# Shaping a minibinder for a YwqK family antitoxin

The target is a toxin-antitoxin system YwqK family antitoxin from Pseudomonadota, or possibly one domain of it. Every structure here, and every gain, loss or tie, is computed rather than measured.

Target sequence: MNKYLKLSLILFLIYSCSTNEVKEPVDCVNMVYKEGMAYFEDQVFSGSCIVYTGDKKMNQLLSFKRGAPSGVHEGYYYPGEELEFRGNRKRGEIHGDYQRYHLNGEVHMSGKLKKGFRVGLWSIYDNKGKLLEERKYFNGKIIDSTTYINE

Starting binder: MYENEEIQLFLKLLLAFVKNKKPSEKEIKKLPKEIRKEYKKYVKKIKKISKDPEEIENFIRQLIEIVKNGNKVTFLVVMLRLDFFLIEFF

Modelled complex:
Amino acid sequence: MNKYLKLSLILFLIYSCSTNEVKEPVDCVNMVYKEGMAYFEDQVFSGSCIVYTGDKKMNQLLSFKRGAPSGVHEGYYYPGEELEFRGNRKRGEIHGDYQRYHLNGEVHMSGKLKKGFRVGLWSIYDNKGKLLEERKYFNGKIIDSTTYINE
Amino acid sequence: MYENEEIQLFLKLLLAFVKNKKPSEKEIKKLPKEIRKEYKKYVKKIKKISKDPEEIENFIRQLIEIVKNGNKVTFLVVMLRLDFFLIEFF
């Protein structure tokens, strides 16, 4: 296979995968969950779905790759639908960037997780955007912290 | 697959625990075996939280309302949501 044909096949696969995975979110109620895997219309699901409350307000956005919870997971305050948190999953587990927001939209807490444990630097803010605390985590345990005493 | 009533019972028992109204073993045994295992895991996690239990209580109440008034949900969806909420307290 020459390099141009190989490159073209790689680009085709990337496009096809992206196209097949780029869908409007579905209602999570329309998915079937078996053994921790999501199916939609009898096929293993890749994409996102929305969890609605009974009054049809958006409560969560869930993402799946090949049936496993993977990618962005968002939650929303009820009943106003303000973004409460945005996190990420990898192969079912909480992993990657995480932000939690105050009801007014200011960042409350941000950091990273690995396999469900907090890692690295985490920052905590008040509802006016003022940094209150920085924590350093190793495998879910605080190993250093700084509290900012400016009121 | 679990029905919303069983998921609501799970959340109501968890709420009772957070409110220091420890559910009896008889009440806990009304949960299906697999949900009962998860209940005990979440109880252990909540016991380690030193922060204001009122915020946890309010979240569980909201989740109960969503399950009670929402479209059909699965226990997996409830667990995924609860997991994210609880990491804020560790």
């Amino acid at each position: 296979m020459n390099k141009y044909l190989k490159l073209s096949l790689i680009l085709f696969l990337i496009y096809s995968c992206s196209t097949n995975e780029v869908k409007e979110p579905v209602d999570c109620v329309n998915m079937v969950y078996k053994e921790g895997m999501a199916y939609f219309e009898d096929q293993v699901f890749s994409g996102s779905c929305i969890v609605y409350t009974g009054d049809k307000k958006m409560n969560q956005l869930l993402s799946f790759k090949r049936g496993a919870p993977s990618g962005v997971h968002e939650g929303y305050y009820y009943p106003g639908e303000e973004l409460e948190f945005r996190g990420n999953r990898k192969r079912g587990e909480i992993h990657g960037d995480y932000q939690r927001y105050h009801l007014n939209g200011e960042v409350h807490m941000s950091g990273k997780l690995k396999k469900g444990f907090r890692v690295g630097l985490w920052s905590i803010y008040d509802n006016k955007g003022k940094l209150l605390e920085e924590r350093k985590y190793f495998n879910g345990k605080i190993i250093d912290s700084t509290t900012y005493i400016n009121e | 697959m679990y029905e919303n009533e069983e998921i609501q019972l799970f959340l109501k028992l968890l709420l009772a625990f957070v409110k220091n109204k420890k559910p009896s073993e008889k009440e806990i045994k009304k949960l299906p075996k697999e949900i009962r295992k998860e209940y005990k895991k979440y109880v252990k996690k909540i016991k380690k939280i030193s922060k204001d239990p009122e915020e946890i209580e309010n979240f569980i109440r909201q989740l109960i309302e969503i399950v009670k008034n929402g479209n059909k949900v699965t226990f997996l969806v409830v667990m995924l949501r609860l997991d994210f909420f609880l990491i804020e307290f560790f």

The 90-residue binder lays its fifth helix across the target's strands. Binder Leu76, Val77 and Leu80 cover target Tyr33, Val51, Leu62 and Pro69, while binder Phe84 nestles among target His73, Phe85, Ile94 and Tyr98. Binder Arg81 and Glu88 form salt bridges with target Glu84 and Arg100, respectively.

Each variant is compared with its parent, the best design so far. Residues are the binder's unless labelled as the target's.

## p.Phe90Gln

Does p.Phe90Gln weaken the predicted interaction?

Result: No, it tightens greatly, and this variant becomes the parent. The terminal phenylalanine hydrogen-bonds only through its backbone. Glutamine reaches the backbone of target Gly116 and Arg118 with its amide and rests against target Phe117. A polar side chain probably suits this loop, although Gln62 also gains contact with target Tyr78.

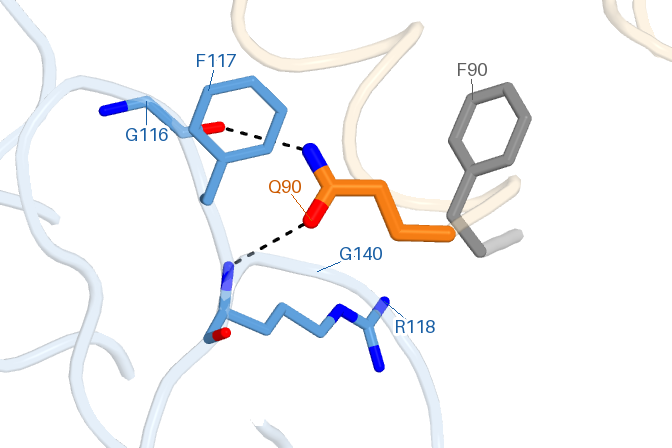
p.Phe90Gln beside target Gly116, Phe117 and Arg118, with the old side chain gray, the new one orange and the target blue. Only one of the repeated predictions is pictured each time, with dashes for its possible hydrogen bonds; some don't hold up in repeat predictions, and the text doesn't count them.

## p.Lys72Arg/p.Leu80Phe/p.Glu88Lys/p.Gln90Arg

Any predicted binding penalty from these mutations?

Result: Yes, a large one, so the parent stays. Lys88 gives up glutamate's salt bridges to target Arg100 and Arg118, while Arg90 loses glutamine's side-chain hydrogen bonds. Positive charge near these arginines is plausibly unwelcome. Phe80 also loses a backbone bond to target Arg89, though Arg72 pairs with target Asp27.

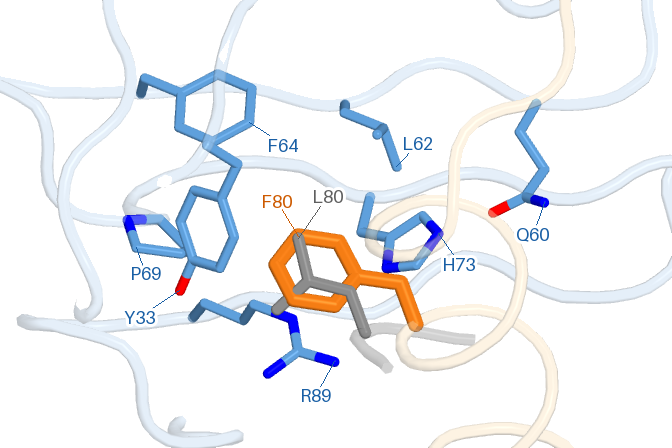
p.Leu80Phe among target Leu62, Pro69, His73 and Arg89.

## p.Met1Gln/p.Leu76Val/p.Val77Ile/p.Leu80Phe

Quick question: is this combination predicted to bind better?

Result: No, it binds far worse and is dropped. The shorter Val76 no longer reaches target Phe64, which Phe80 now touches, and Ile77 loses target Val51. Residue 1 remains peripheral. All three helix changes are hydrophobic, which suggests that shape matters too.

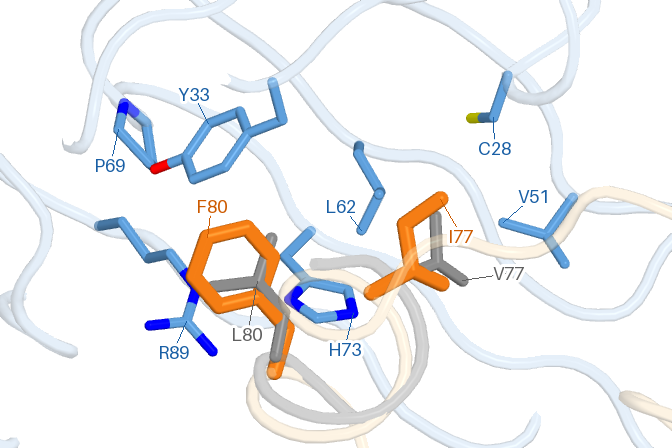
p.Leu80Phe and p.Val77Ile near target Val51, Leu62 and Pro69.

## p.Gln62Glu/p.Lys72Met/p.Val77Asn/p.Phe84Leu

Verdict on this set?

Result: Detrimental in the model; the parent stands. Of phenylalanine's pocket contacts, Leu84 keeps only target Phe85. Asn77 merely grazes target Val51, Glu62 and Met72 disengage, and the binder settles differently. The underfilled pocket is one possible cause among several.

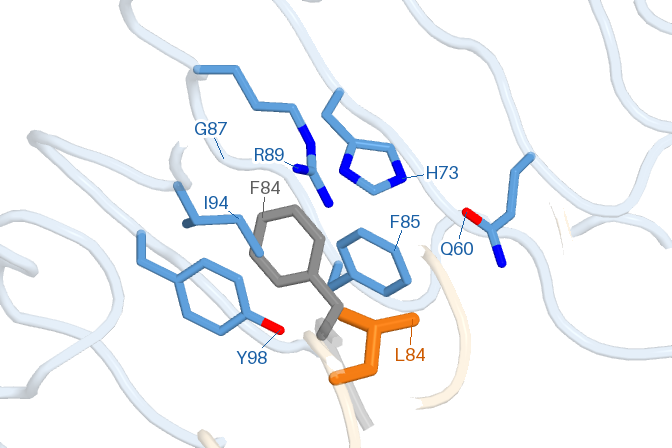
p.Phe84Leu with target His73, Phe85, Ile94 and Tyr98.

## p.Asn71Ile/p.Leu76Glu/p.Leu80Phe/p.Phe84Tyr

Do these mutations weaken the modelled interaction?

Result: Yes, they weaken it, and none is kept. Ile71 trades a hydrogen bond to target Asp27 for contact with target Tyr52 and Thr53. Glu76 places a charge by the hydrophobic patch and loses target Phe64, which Phe80 picks up. Tyr84 bonds to the backbone of target Asn88, evidently without compensating.

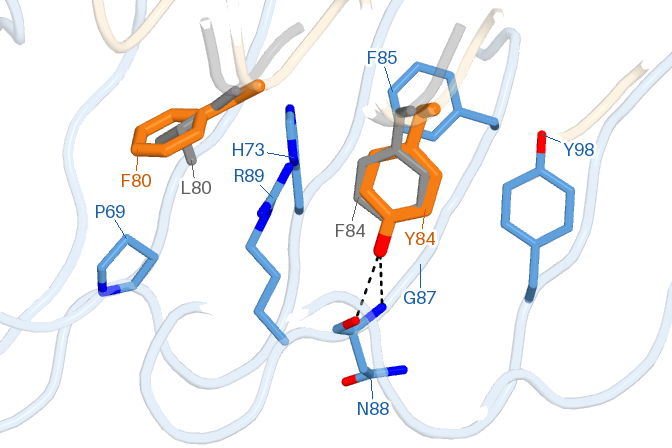
p.Phe84Tyr and p.Leu80Phe near target Pro69, His73, Asn88 and Arg89.

## p.Arg81Ile/p.Phe84Met/p.Glu88Gln

Any binding penalty expected here?

Result: None; it's a bonus, and this is the new parent. Flexible Met84 retains most of phenylalanine's pocket contacts. Ile81 stays against target Gln60, and Gln88 hydrogen-bonds to target Arg100. The original salt bridges at 81 and 88 therefore seem dispensable, but no single mutation can claim the gain.

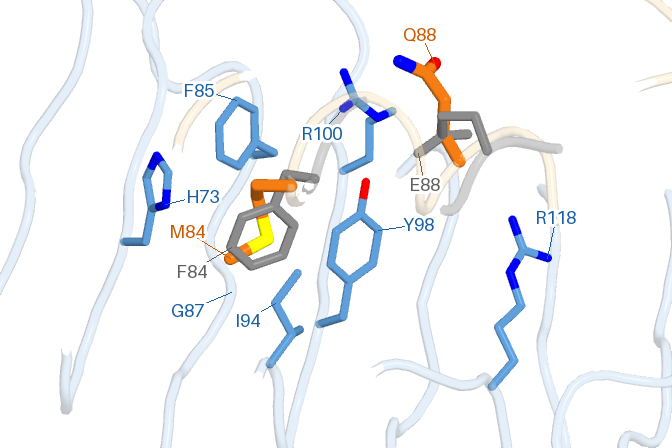
p.Phe84Met and p.Glu88Gln with target His73, Phe85, Tyr98 and Arg100.

## p.Val73Ile/p.Leu80Phe/p.Gln90Asn

Does this trio improve predicted binding?

Result: No, binding is far worse, so the parent remains. Ile73 meets target Val51 more fully, but the shorter Asn90 only brushes target Arg118. Phe80 has the same neighbours as leucine. Its rigid ring may fit poorly, though the contacts do not show why.

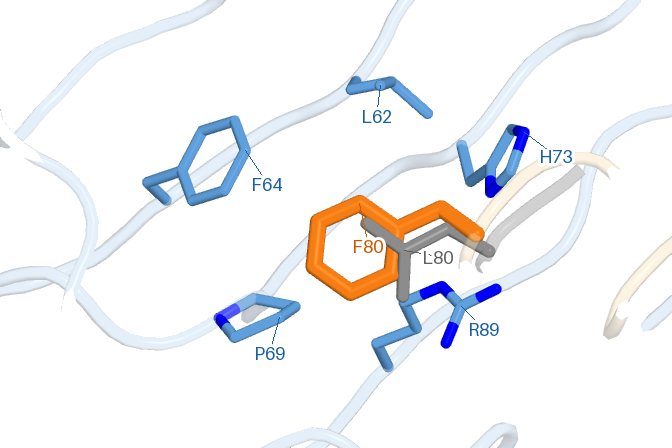
p.Leu80Phe beside target Leu62, Phe64, Pro69 and Arg89.

## p.Asp83Ser/p.Phe85Leu/p.Gln88Phe/p.Gln90Asn

What is the verdict on these changes?

Result: Predicted to be detrimental, and discarded. Ser83 gains a hydrogen bond to target Arg89, and Leu85 touches target Phe85. However, Phe88 replaces hydrogen bonding to target Arg100 with packing, and Asn90 loses glutamine's side-chain bonds. Added hydrophobic contact seems a poor exchange at this polar end.

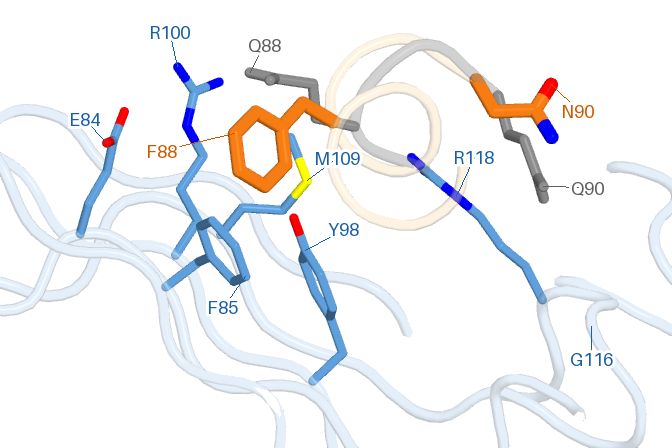
p.Gln88Phe and p.Gln90Asn near target Tyr98, Arg100, Gly116 and Arg118.

## p.Gly70Asn/p.Lys72Ile/p.Leu76Tyr/p.Leu80Phe

Is this variant expected to weaken the interaction?

Result: Yes, it does, and the parent is retained. Asn70 stays clear of the target, Ile72 meets target Val29, and Tyr76 spreads from target Tyr33 to Phe64 and Pro69. Yet the binder repositions, and Phe80 loses its backbone bond to target Arg89. The added rings may displace the helix.

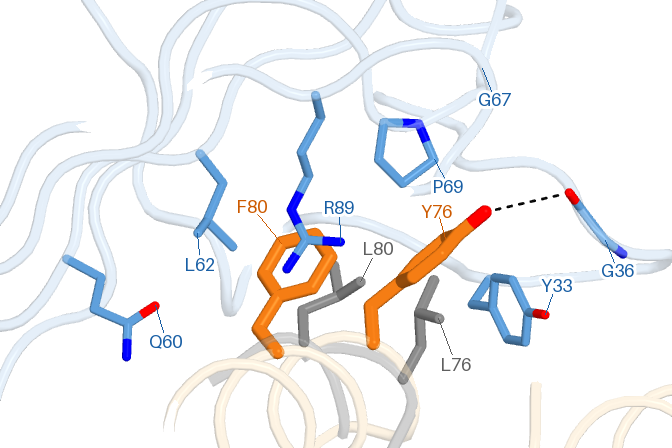
p.Leu80Phe and p.Leu76Tyr with target Tyr33, Leu62, Pro69 and Arg89.

## p.Gln8Ile/p.Pro53Ala/p.Val77Pro/p.Ile81Pro

Any computed penalty from this group?

Result: Yes, a penalty, so it is set aside. Positions 8 and 53 lie off the interface. Pro81 still touches target Gln60, but Pro77 loses target Leu62, and Gln90 loses hydrogen bonds. Proline lacks the backbone NH that a helix relies on, so distortion is a likely explanation.

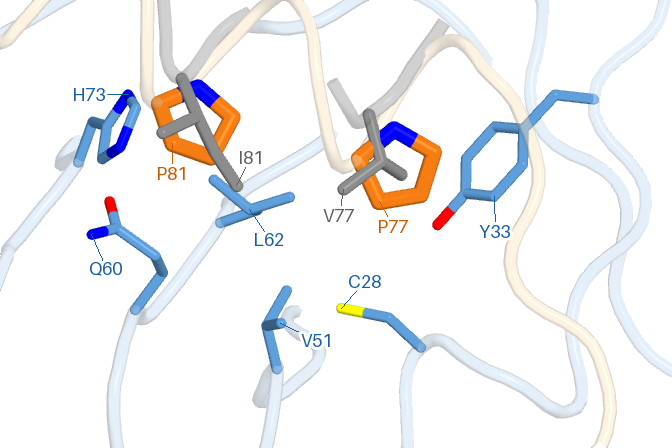
p.Val77Pro and p.Ile81Pro near target Tyr33, Gln60 and Leu62.

## p.Met1Ile/p.Asn69Asp/p.Phe85Leu/p.Gln90Asp

Do these mutations make the binder bind better?

Result: No, predicted binding stays about the same, as does the parent. Positions 1 and 85 contribute little contact, and Asp69 remains against target Gly54. Asp90 forfeits glutamine's hydrogen bonds but still touches target Arg118. Opposite charges there, or the new salt bridge from Glu55 to target Arg100, may compensate.

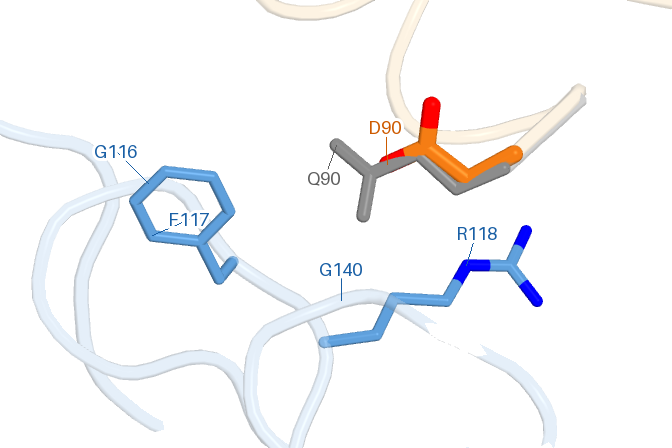
p.Gln90Asp beside target Gly116, Phe117 and Arg118.

## p.Ile66Leu/p.Val77Ser/p.Leu80Met

Verdict on this combination?

Result: Neutral in the model, and not carried forward. Leu66 extends to target Val51 and Thr53, while Ser77 swaps hydrophobic contact for a hydrogen bond to target Tyr33. Met80 preserves leucine's contacts, suggesting that this site accepts a flexible chain.

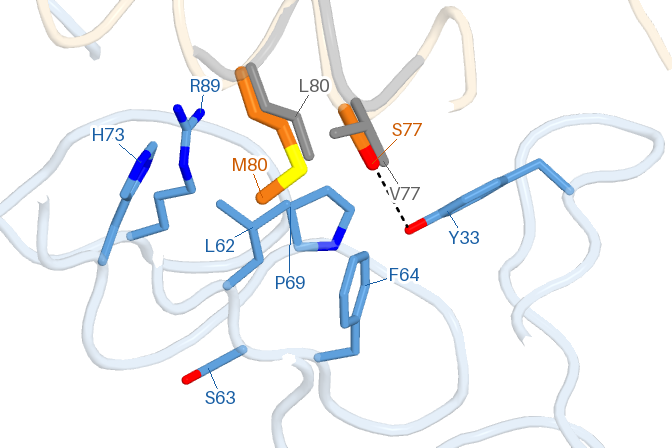
p.Leu80Met and p.Val77Ser with target Tyr33, Leu62, Phe64 and Pro69.

## p.Ser24Asp/p.Asn69Asp/p.Leu76Met/p.Ile87Ala

Does this set weaken the computed interaction?

Result: No, the interaction tightens, giving a new parent. Asp69 now hydrogen-bonds to target Tyr78 and the backbone of target Gly54. Met76 keeps target Tyr33, and Asp24 stays off the interface. Ala87 releases target Tyr98 but retains target Ile94 and Leu113.

Phe59 and Gln62 also engage, so the fourth helix may sit better. Asp69 has already appeared in a neutral variant, however, and cannot take sole credit.

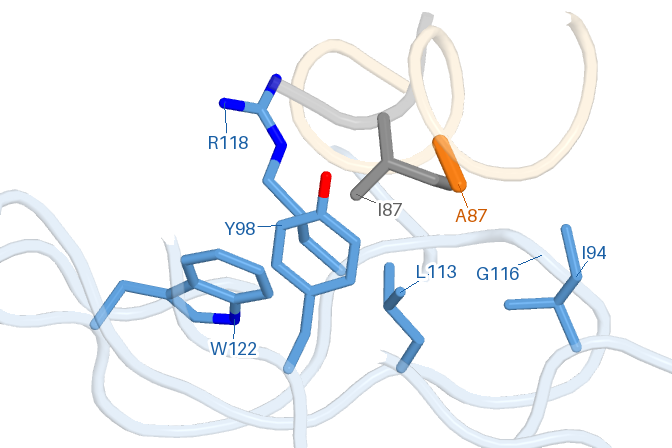
p.Ile87Ala near target Ile94, Tyr98 and Leu113.

## p.Phe59Leu/p.Ile66Trp/p.Met76Lys

Any predicted cost to these substitutions?

Result: Yes, a heavy penalty; the parent holds. Leu59 loses target Phe85, and bulky Trp66 leaves target Asn59 and Tyr78 for target Val51. Gln62 and Glu65 also lose their hold on target Tyr78, suggesting a disrupted fourth-helix fit. Lys76 still touches target Tyr33 but brings a charge.

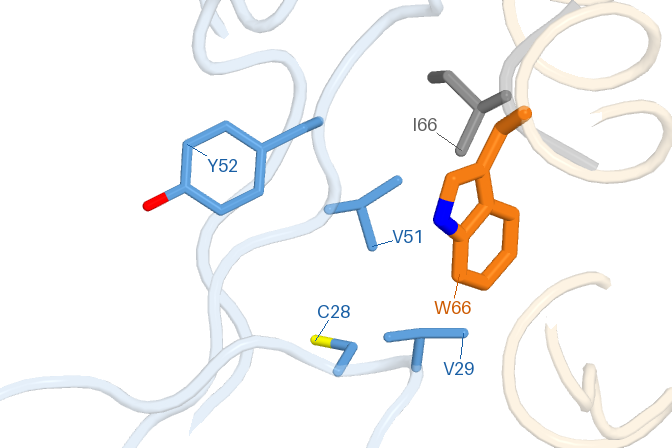
p.Ile66Trp near target Val29, Val51 and Tyr52, with the old binder laid onto the new pose.

## p.Asp69Glu

Quick question: does p.Asp69Glu raise predicted binding?

Result: No, it stays about the same, and aspartate is kept. Glutamate preserves the hydrogen bonds to target Gly54 and Tyr78, so either length of acidic side chain appears to serve.

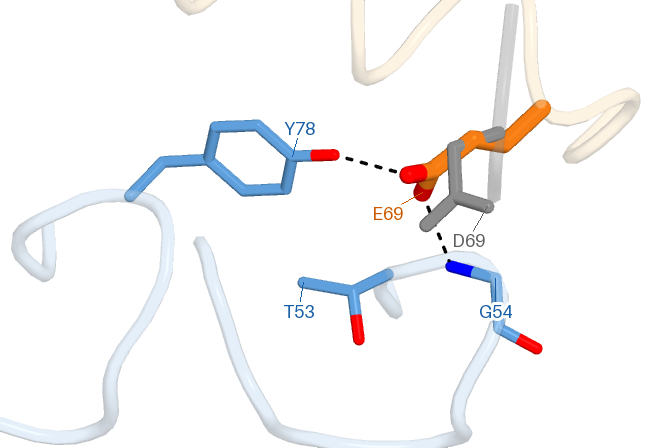
p.Asp69Glu with target Thr53, Gly54 and Tyr78.

## p.Arg36Gln

Verdict on p.Arg36Gln?

Result: Neutral by prediction, leaving the parent unchanged. Neither side chain at this third-helix position makes lasting contact with the target, which probably explains the indifference.

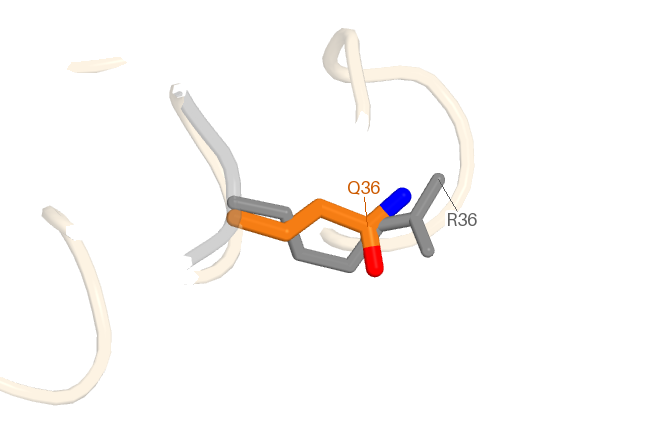
p.Arg36Gln, with no target residue close enough to draw.

## What this target wants

The best design carries p.Ser24Asp/p.Asn69Asp/p.Leu76Met/p.Arg81Ile/p.Phe84Met/p.Ile87Ala/p.Glu88Gln/p.Phe90Gln. It is predicted to bind far better than the start, with a confidently modelled interface.

Final binder: MYENEEIQLFLKLLLAFVKNKKPDEKEIKKLPKEIRKEYKKYVKKIKKISKDPEEIENFIRQLIEIVKDGNKVTFMVVMLILDMFLAQFQ

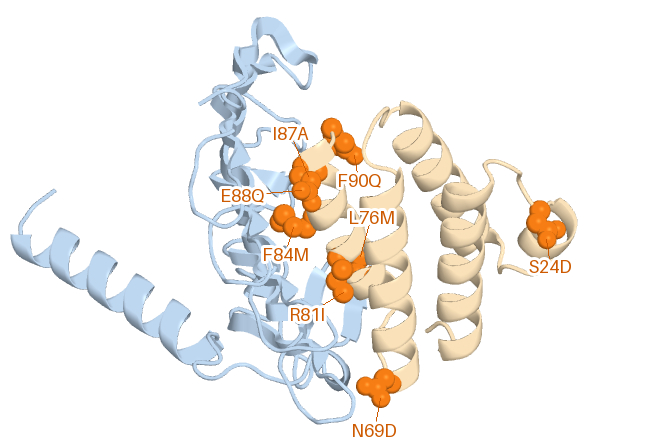
The final complex, with the target pale blue, the binder pale orange and the side chains that differ from the start as orange spheres.

The predictions favor nonaromatic hydrophobic side chains along the fifth helix: Met76 and Val77 against target Tyr33, leucine or methionine at 80 against target Leu62 and Phe64, and Ile81 beside target Gln60. Met84 occupies the pocket around target His73 and Tyr98, and alanine suffices at 87.

Near target Arg100 and Arg118, they favor glutamine at 88 and 90; p.Phe90Gln is the only gain isolated to one mutation. The fourth helix adds Phe59 against target Phe85, with Gln62, Ile66 and an acidic residue 69 around target Tyr78.

The predictions disfavor positive charge at 88 and 90, prolines within the fifth helix, tryptophan at 66 and phenylalanine at 80. These warnings all come from combined mutations, but every variant carrying Phe80 fares worse than its parent.